Researcher: The target is a GntR family transcriptional regulator from Clostridium.

Target sequence: MLRVDPRSSTPIYKQIEFRIKELILKGALKSGEKLPSVREMAVLLTINPNTISKAYGNLEREGIIETLRGKGTFITANYKGSVDEKKMEYIREVLKTIILEASYSGIDKEEFINIVKQIFSEIRSEKV

Starting nanobody, numbered sequentially along the chain: EVQLVESGGGLVQAGGSLRLSCVASGITVSNSLIAWYRQPPGNERDWVATIGLGGTLYADSVKGRFTVSRDNAKNTLYLQMNSLEPEDTATYYCWDWFTDIWGQGTLVTVSS

Computed backbone of the complex, before any changes:
Amino acid sequence: MLRVDPRSSTPIYKQIEFRIKELILKGALKSGEKLPSVREMAVLLTINPNTISKAYGNLEREGIIETLRGKGTFITANYKGSVDEKKMEYIREVLKTIILEASYSGIDKEEFINIVKQIFSEIRSEKV
Amino acid sequence: EVQLVESGGGLVQAGGSLRLSCVASGITVSNSLIAWYRQPPGNERDWVATIGLGGTLYADSVKGRFTVSRDNAKNTLYLQMNSLEPEDTATYYCWDWFTDIWGQGTLVTVSS
């Protein structure tokens, strides 16, 4: 099973960031839920605490988690991503790259939109 | 296909003990980050305990009473629950952090 993959071209701290974000979007990690501390997560994953600290720092800067002194680290209570101009521009650039690759592979607009719809459904699936 | 199957739930009197099992397939428990959650009747899911590659964590409400362990040969996690209280009444689930797979749950009822 995939854990954190040290052979991936994606740095380990980014893999952790992505996984936490994905779990929040899927509802597996709920708003206000407590996360393990940097030290605890490092032990759980057998990863250098500095790597966890970097991932948590980035997530905190994005407003996805918050650390309350003496209380712990939590998923932000009212997390609903807000989009500033920089974040919107980043999203547009990445999406443009993906659309170009899809076009060269023969995926037309309609097919691409259906793929996007399917991915939204996969991310937003709820557990029984 | 990844699958988690809980078992061992039942009716137990306060002060009693019960051991739950979570049998995994499609993943290897020794390389997984798996949590126990519980959902009391009519309430939200509560985190209970997590076992990872290098250690375990417990919710304050269960520390000292519950112990998570694993049997790698059987690809199974266990939740040993001692000194049970009526507040421990819930459906207990195991959840794999890496795959986001939940088991079906096993009901524990603690009577006074």

Modeller: The structures are modelled, so every binding effect is a prediction rather than a measurement.

Researcher: Would the nanobody changes G52M and D100Y hurt how it sticks to the target?

Modeller: Yes, they're predicted to hurt badly. In the parent, G52 in CDR2 grazes target L44, and D100 in CDR3 rests against target L23 and K26. The mutant has no reliable pose. Added bulk could crowd either site.

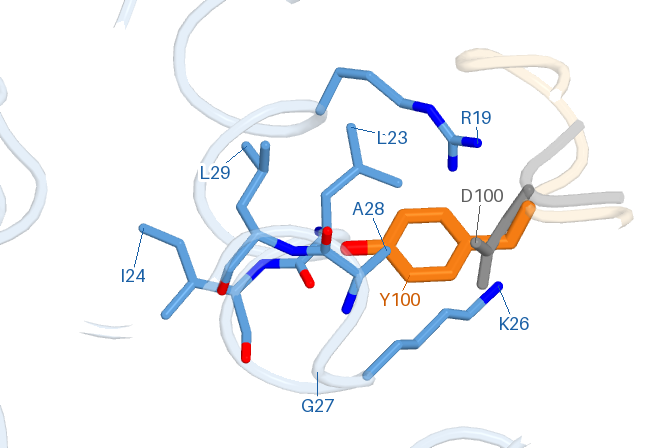
D100Y overlaid on the parent's pose near target L23 and K26, with the old side chain gray, the new one orange and target residues blue. In every panel, a dashed line is a polar contact in that particular model; only those that persist from model to model count as bonds in the text.

Researcher: Should I27M with N31Q be considered a gain-of-binding mutant?

Modeller: No, predicted binding is about neutral, so the parent stays. In CDR1, Q31 loses N31's backbone hydrogen bond to target R3, while M27 just reaches that arginine. Binder L33 gains contact with target L45 as F98 loses it. The bond to R3 looks dispensable.

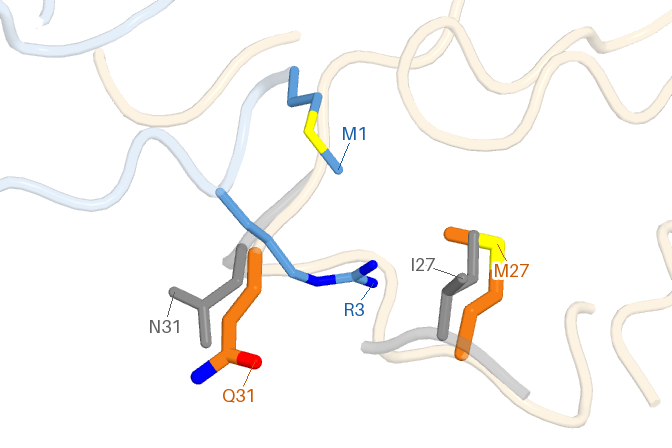
I27M and N31Q beside target M1 and R3.

Researcher: Do W97F and T99N bring about stronger binding than the parent's?

Modeller: No, predicted binding weakens. In CDR3, W97 packs against target R19 and L23 and makes a backbone hydrogen bond to R19, while T99 touches target M1. The mutant's placement is uncertain. A smaller ring may cover that patch less well, though T99N could contribute.

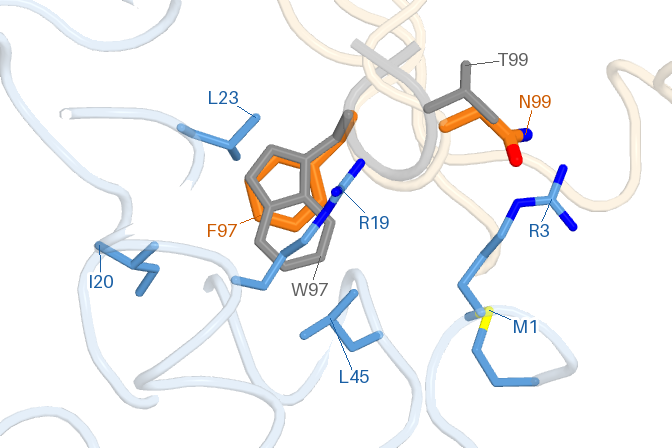
W97F and T99N with target M1, R19, I20 and L23.

Researcher: Would G52N with L57R hurt binding?

Modeller: Yes, a large loss is predicted, with no dependable pose. Binder L57 in CDR2 lies against target P36, E40 and L44. Arginine might pair with E40, but could suit the two nonpolar neighbours poorly. Asparagine may also be too large to replace G52 beside target L44.

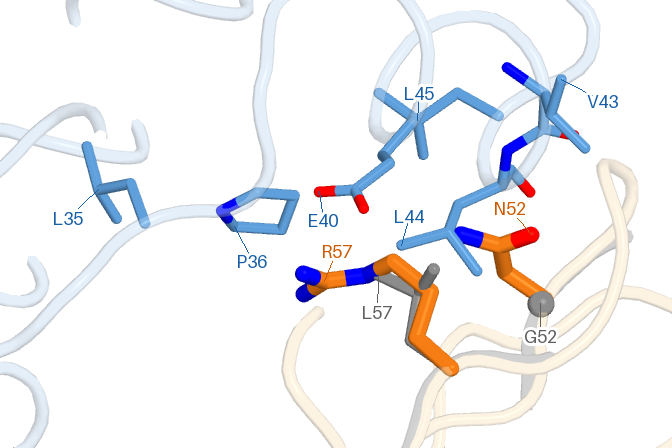
G52N and L57R overlaid on the parent's pose near target P36, E40 and L44.

Researcher: Is L57R with F98I a gain-of-binding mutant?

Modeller: No, it's predicted to lose binding, and its pose is unresolved. Besides altering position 57 again, it removes a CDR3 ring that contacts target M1, R3 and L45. Isoleucine may not span that surface, but the two effects can't be separated.

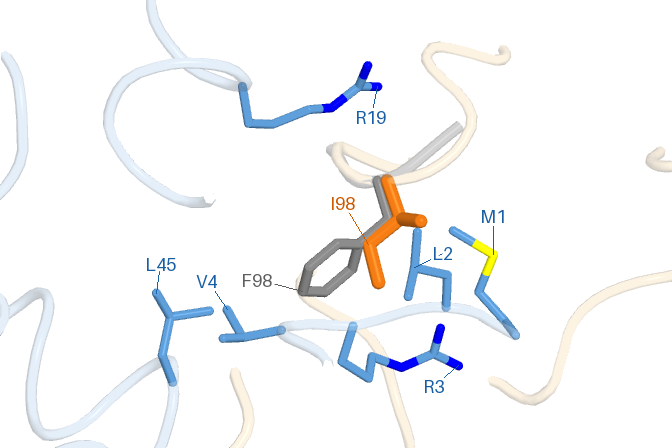
F98I overlaid on the parent's pose among target M1, R3, R19 and L45.

Researcher: Do V29I and G55A strengthen binding?

Modeller: No, modelled binding weakens sharply, leaving no trustworthy pose. V29 in CDR1 has no lasting target contact, and G55 in CDR2 only brushes target V43 and L44. Contacts don't explain this loss; altered loop shape might.

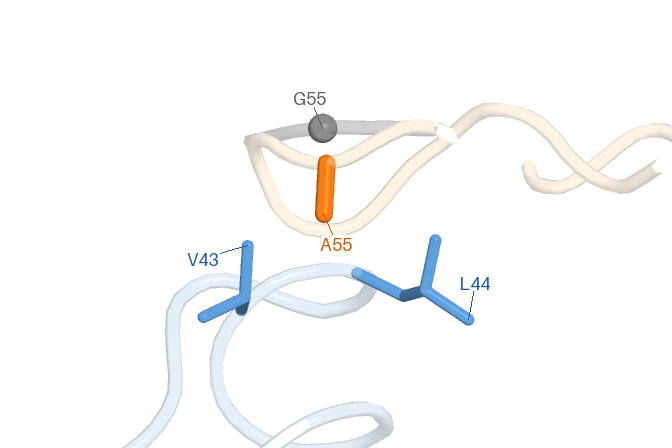
G55A overlaid on the parent's pose beside target V43 and L44.

Researcher: Would T50M with F98W hurt the nanobody's grip?

Modeller: No, it's predicted to help, actually, and this becomes the parent. M50 in CDR2 keeps threonine's contact with target L44 and adds P36. W98 keeps phenylalanine's contacts, including the backbone hydrogen bond to target R19, and adds packing against L2, V4 and R19. Both larger side chains plausibly bury more nonpolar surface, though neither earns sole credit.

Elsewhere, binder L33 reaches target L45, W97 reaches target I20, and W47 hydrogen-bonds to the backbone of target K34. Binder N31 loses its bond to target R3, and T99 its packing against target M1.

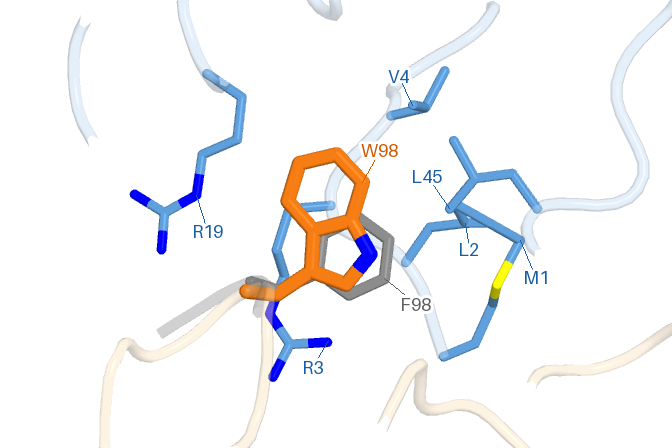
F98W among target M1, L2, R3, V4, R19 and L45.

Researcher: Should S32H with I51F count as a gain of binding?

Modeller: Yes, it gains predicted binding, and both changes carry forward. The contacts hardly say why. Before and after, position 32 in CDR1 has no stable partner and position 51 in CDR2 only skims target L44. Binder W102 picks up target V128, while W98 stops packing against target R19.

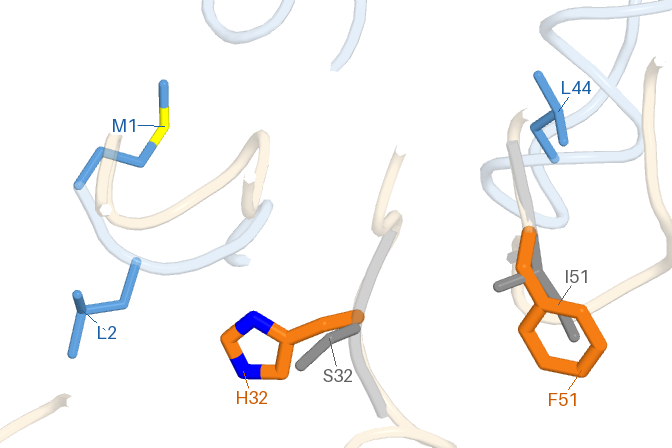
S32H and I51F with target M1, L2 and L44.

Researcher: Do G52V and L53F give stronger binding than this parent's?

Modeller: No, predicted binding falls steeply, and no pose is convincing. In the parent, L53 in CDR2 hydrogen-bonds to target L44, backbone to backbone. A branched valine next door could disturb that close approach, although the new ring may also matter.

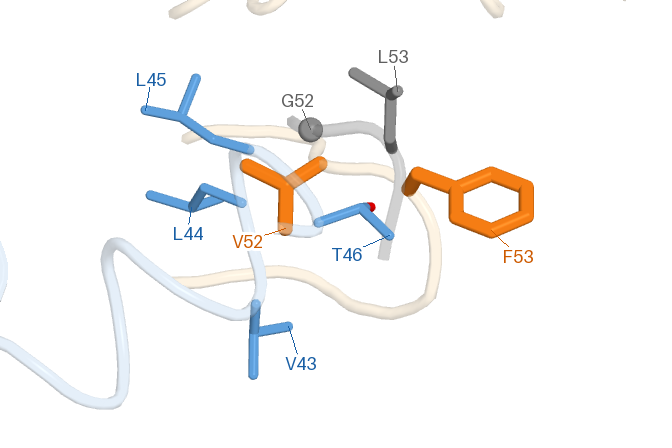
G52V and L53F overlaid on the parent's pose along target V43 to T46.

Researcher: Would M50F with G54Y hurt binding?

Modeller: Yes, it's predicted to hurt greatly, with no settled pose. Binder M50 fits against target P36 and L44, and G54 pairs its backbone with that of target V43. Rigid rings may not fit where a flexible methionine and a tiny glycine do.

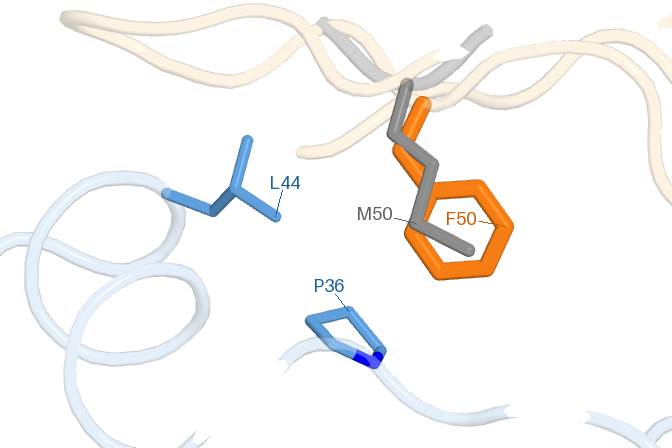
M50F beside target P36 and L44.

Researcher: Should L53R with L57A be considered a gain-of-binding mutant?

Modeller: Yes, it's predicted to gain binding and becomes the parent. R53 keeps the backbone bond to target L44, despite bringing positive charge near target R3. A57 still touches target E40 and L44 but gives up P36, which framework W47 now contacts. Framework D60 gains a salt bridge to target K34, while W102 leaves target V128. The smaller alanine may let the framework settle closer, but its effect isn't isolated.

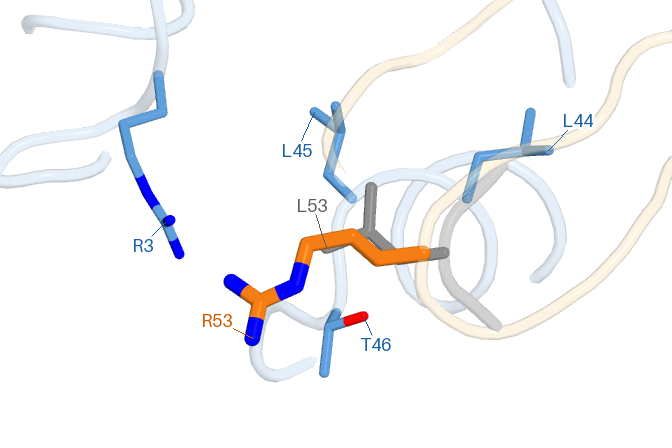
L53R with target R3, L44, L45 and T46.

Researcher: Do Y58F and D100Y bring about stronger binding?

Modeller: No, computed binding is far weaker, and the pose is uncertain. Y58 in CDR2 only grazes target E40. In this parent, D100 touches target L23 and forms a salt bridge with K127. Both mutants containing D100Y fare badly, suggesting that the ring fits poorly, though each has a second change.

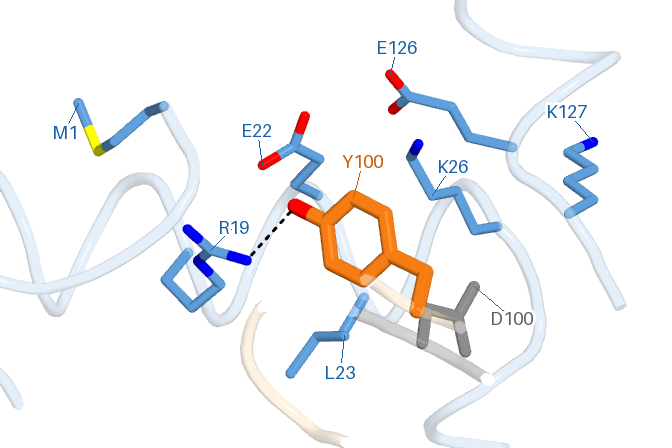
D100Y near target L23, K26 and K127.

Researcher: Would T56D with D100N hurt how it sticks?

Modeller: No, the prediction shows no real effect, and the parent stays. Position 56 in CDR2 still just skims target V43 and L44. N100 loses the salt bridge to target K127 but stays against L23. Asparagine is close to aspartate in size, so shape may matter more than charge here.

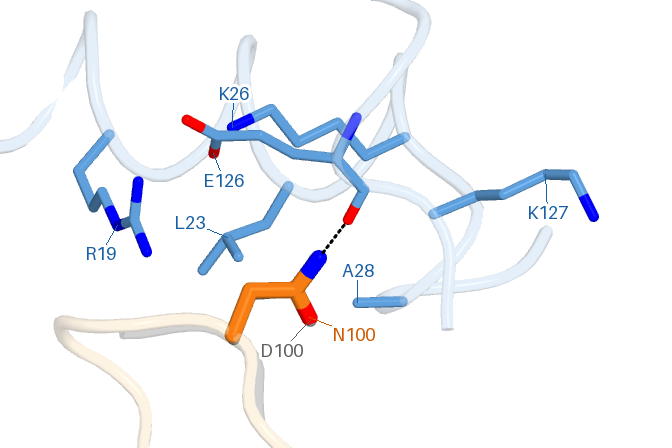
D100N near target L23, K26 and K127.

Researcher: Is R53H with D100V a gain-of-binding mutant?

Modeller: No, it loses a great deal of predicted binding. H53 keeps the backbone bond to target L44, but V100 trades target L23 and K127 for A28. Binder W97 gains target L29 and L35, while L33 loses target L45 and framework R45 loses its hydrogen bond to target G27. The interface appears to shift, and its new contacts don't seem to compensate.

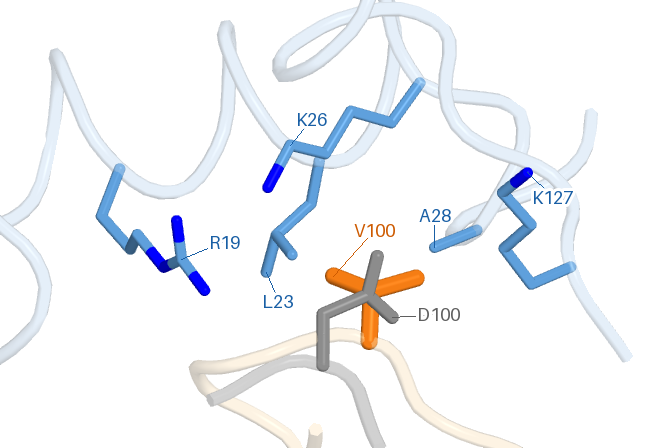
D100V with target L23, A28 and K127.

Researcher: Do L33Y and D100P make binding stronger than the parent's?

Modeller: No, it's expected to be much weaker, with no reliable pose. L33 in CDR1 nestles against target L44 and L45, where tyrosine may be too big. Proline removes the charge that pairs with target K127 and could also distort CDR3.

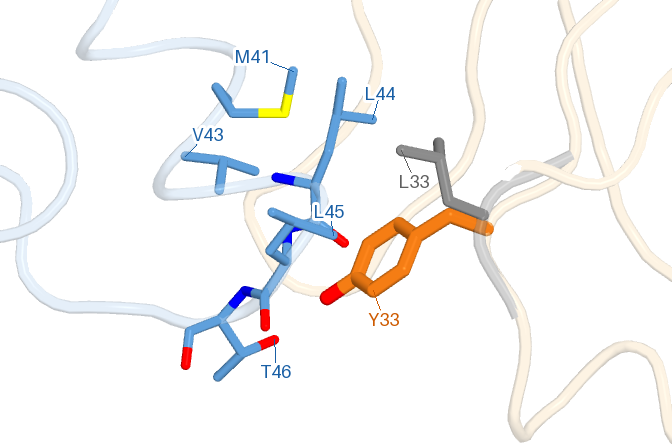
L33Y overlaid on the parent's pose near target M41, L44 and L45.

Researcher: Would W97Q with D100E hurt binding?

Modeller: Yes, a severe loss is predicted, and the mutant can't be placed with confidence. Binder W97 covers target R19, I20 and L23, a job that smaller, polar glutamine probably does poorly. E100 keeps the charge that pairs with target K127, but its extra length may carry a cost.

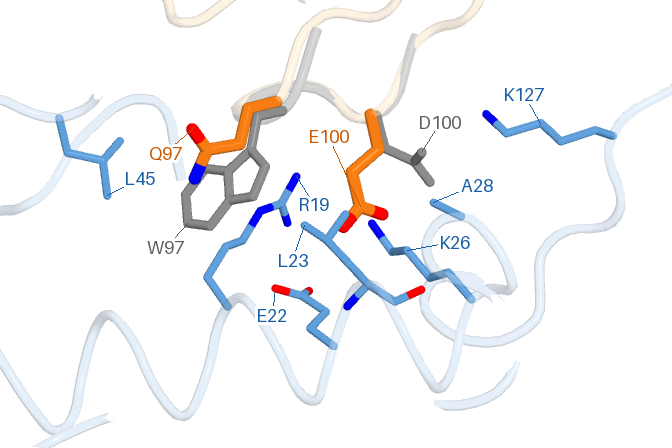
W97Q and D100E overlaid on the parent's pose near target R19, L23 and K127.

Researcher: Should G52F with A57M count as a gain of binding?

Modeller: No, predicted binding drops heavily, without a clear pose. Both changes add bulk near target L44. Position 57 accommodates leucine in earlier parents, so suspicion falls more on the loss of G52.

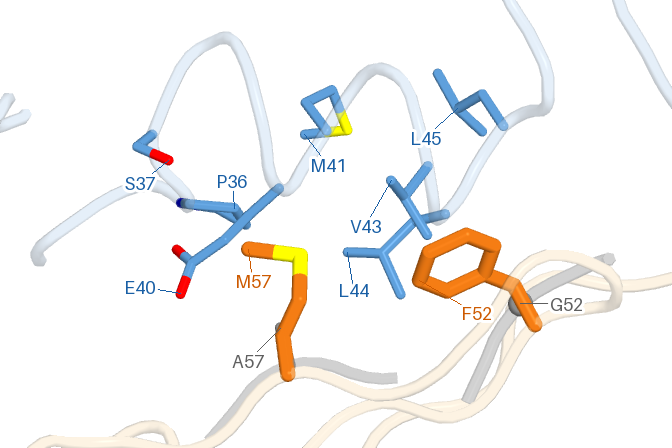
G52F and A57M overlaid on the parent's pose near target P36, E40 and L44.

Researcher: Do L33A and T56I bring about stronger binding?

Modeller: No, modelled binding is far weaker, and the pose is doubtful. Alanine probably can't reach target L44 and L45 as binder L33 does. T56 only brushes target V43 and L44 and appears to tolerate aspartate, though isoleucine could behave differently.

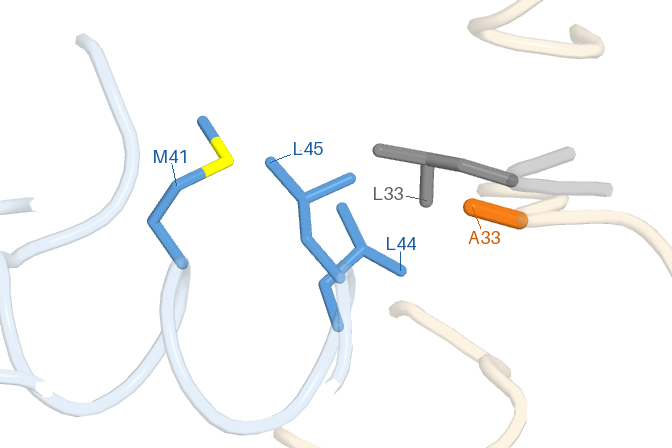
L33A beside target M41, L44 and L45.

Researcher: Which design is best overall?

Modeller: The one carrying S32H, T50M, I51F, L53R, L57A and F98W. It's predicted to bind far better than the start, with moderate confidence in its interface.

Its sequence is: EVQLVESGGGLVQAGGSLRLSCVASGITVSNHLIAWYRQPPGNERDWVAMFGRGGTAYADSVKGRFTVSRDNAKNTLYLQMNSLEPEDTATYYCWDWWTDIWGQGTLVTVSS

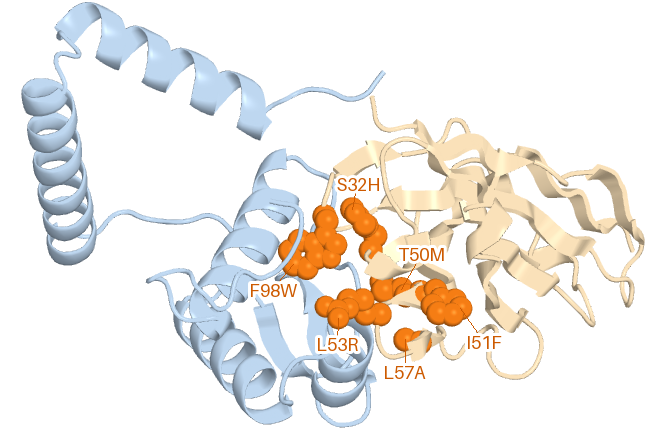
The final complex, with the target pale blue, the binder pale orange and side chains that differ from the start as orange spheres.

Researcher: What does this target want from a binder?

Modeller: The predictions favor large aromatic side chains in CDR3: W95 against target L23 and A28, W97 against target R19, I20 and L23, and W98 across target L2, R3, V4 and L45. Around target L44 they favor medium nonpolar residues at binder positions 33 and 50, and a small one at 57 alongside R53.

CDR2 also holds on through its backbone, with positions 53 and 54 bonding to target L44 and V43. The framework adds polar links, from binder Y37 to target E33, R45 to target G27 and A28, and W47 and D60 to target K34. At binder position 100, compact, polar aspartate or asparagine is preferred.

Because the changes come in pairs, each preference is an inference. Still, the predictions argue against replacing binder glycines 52, 54 and 55, shrinking W97, making L33 much larger or smaller, or putting phenylalanine at 50, arginine at 57, or tyrosine, valine, proline or glutamate at 100.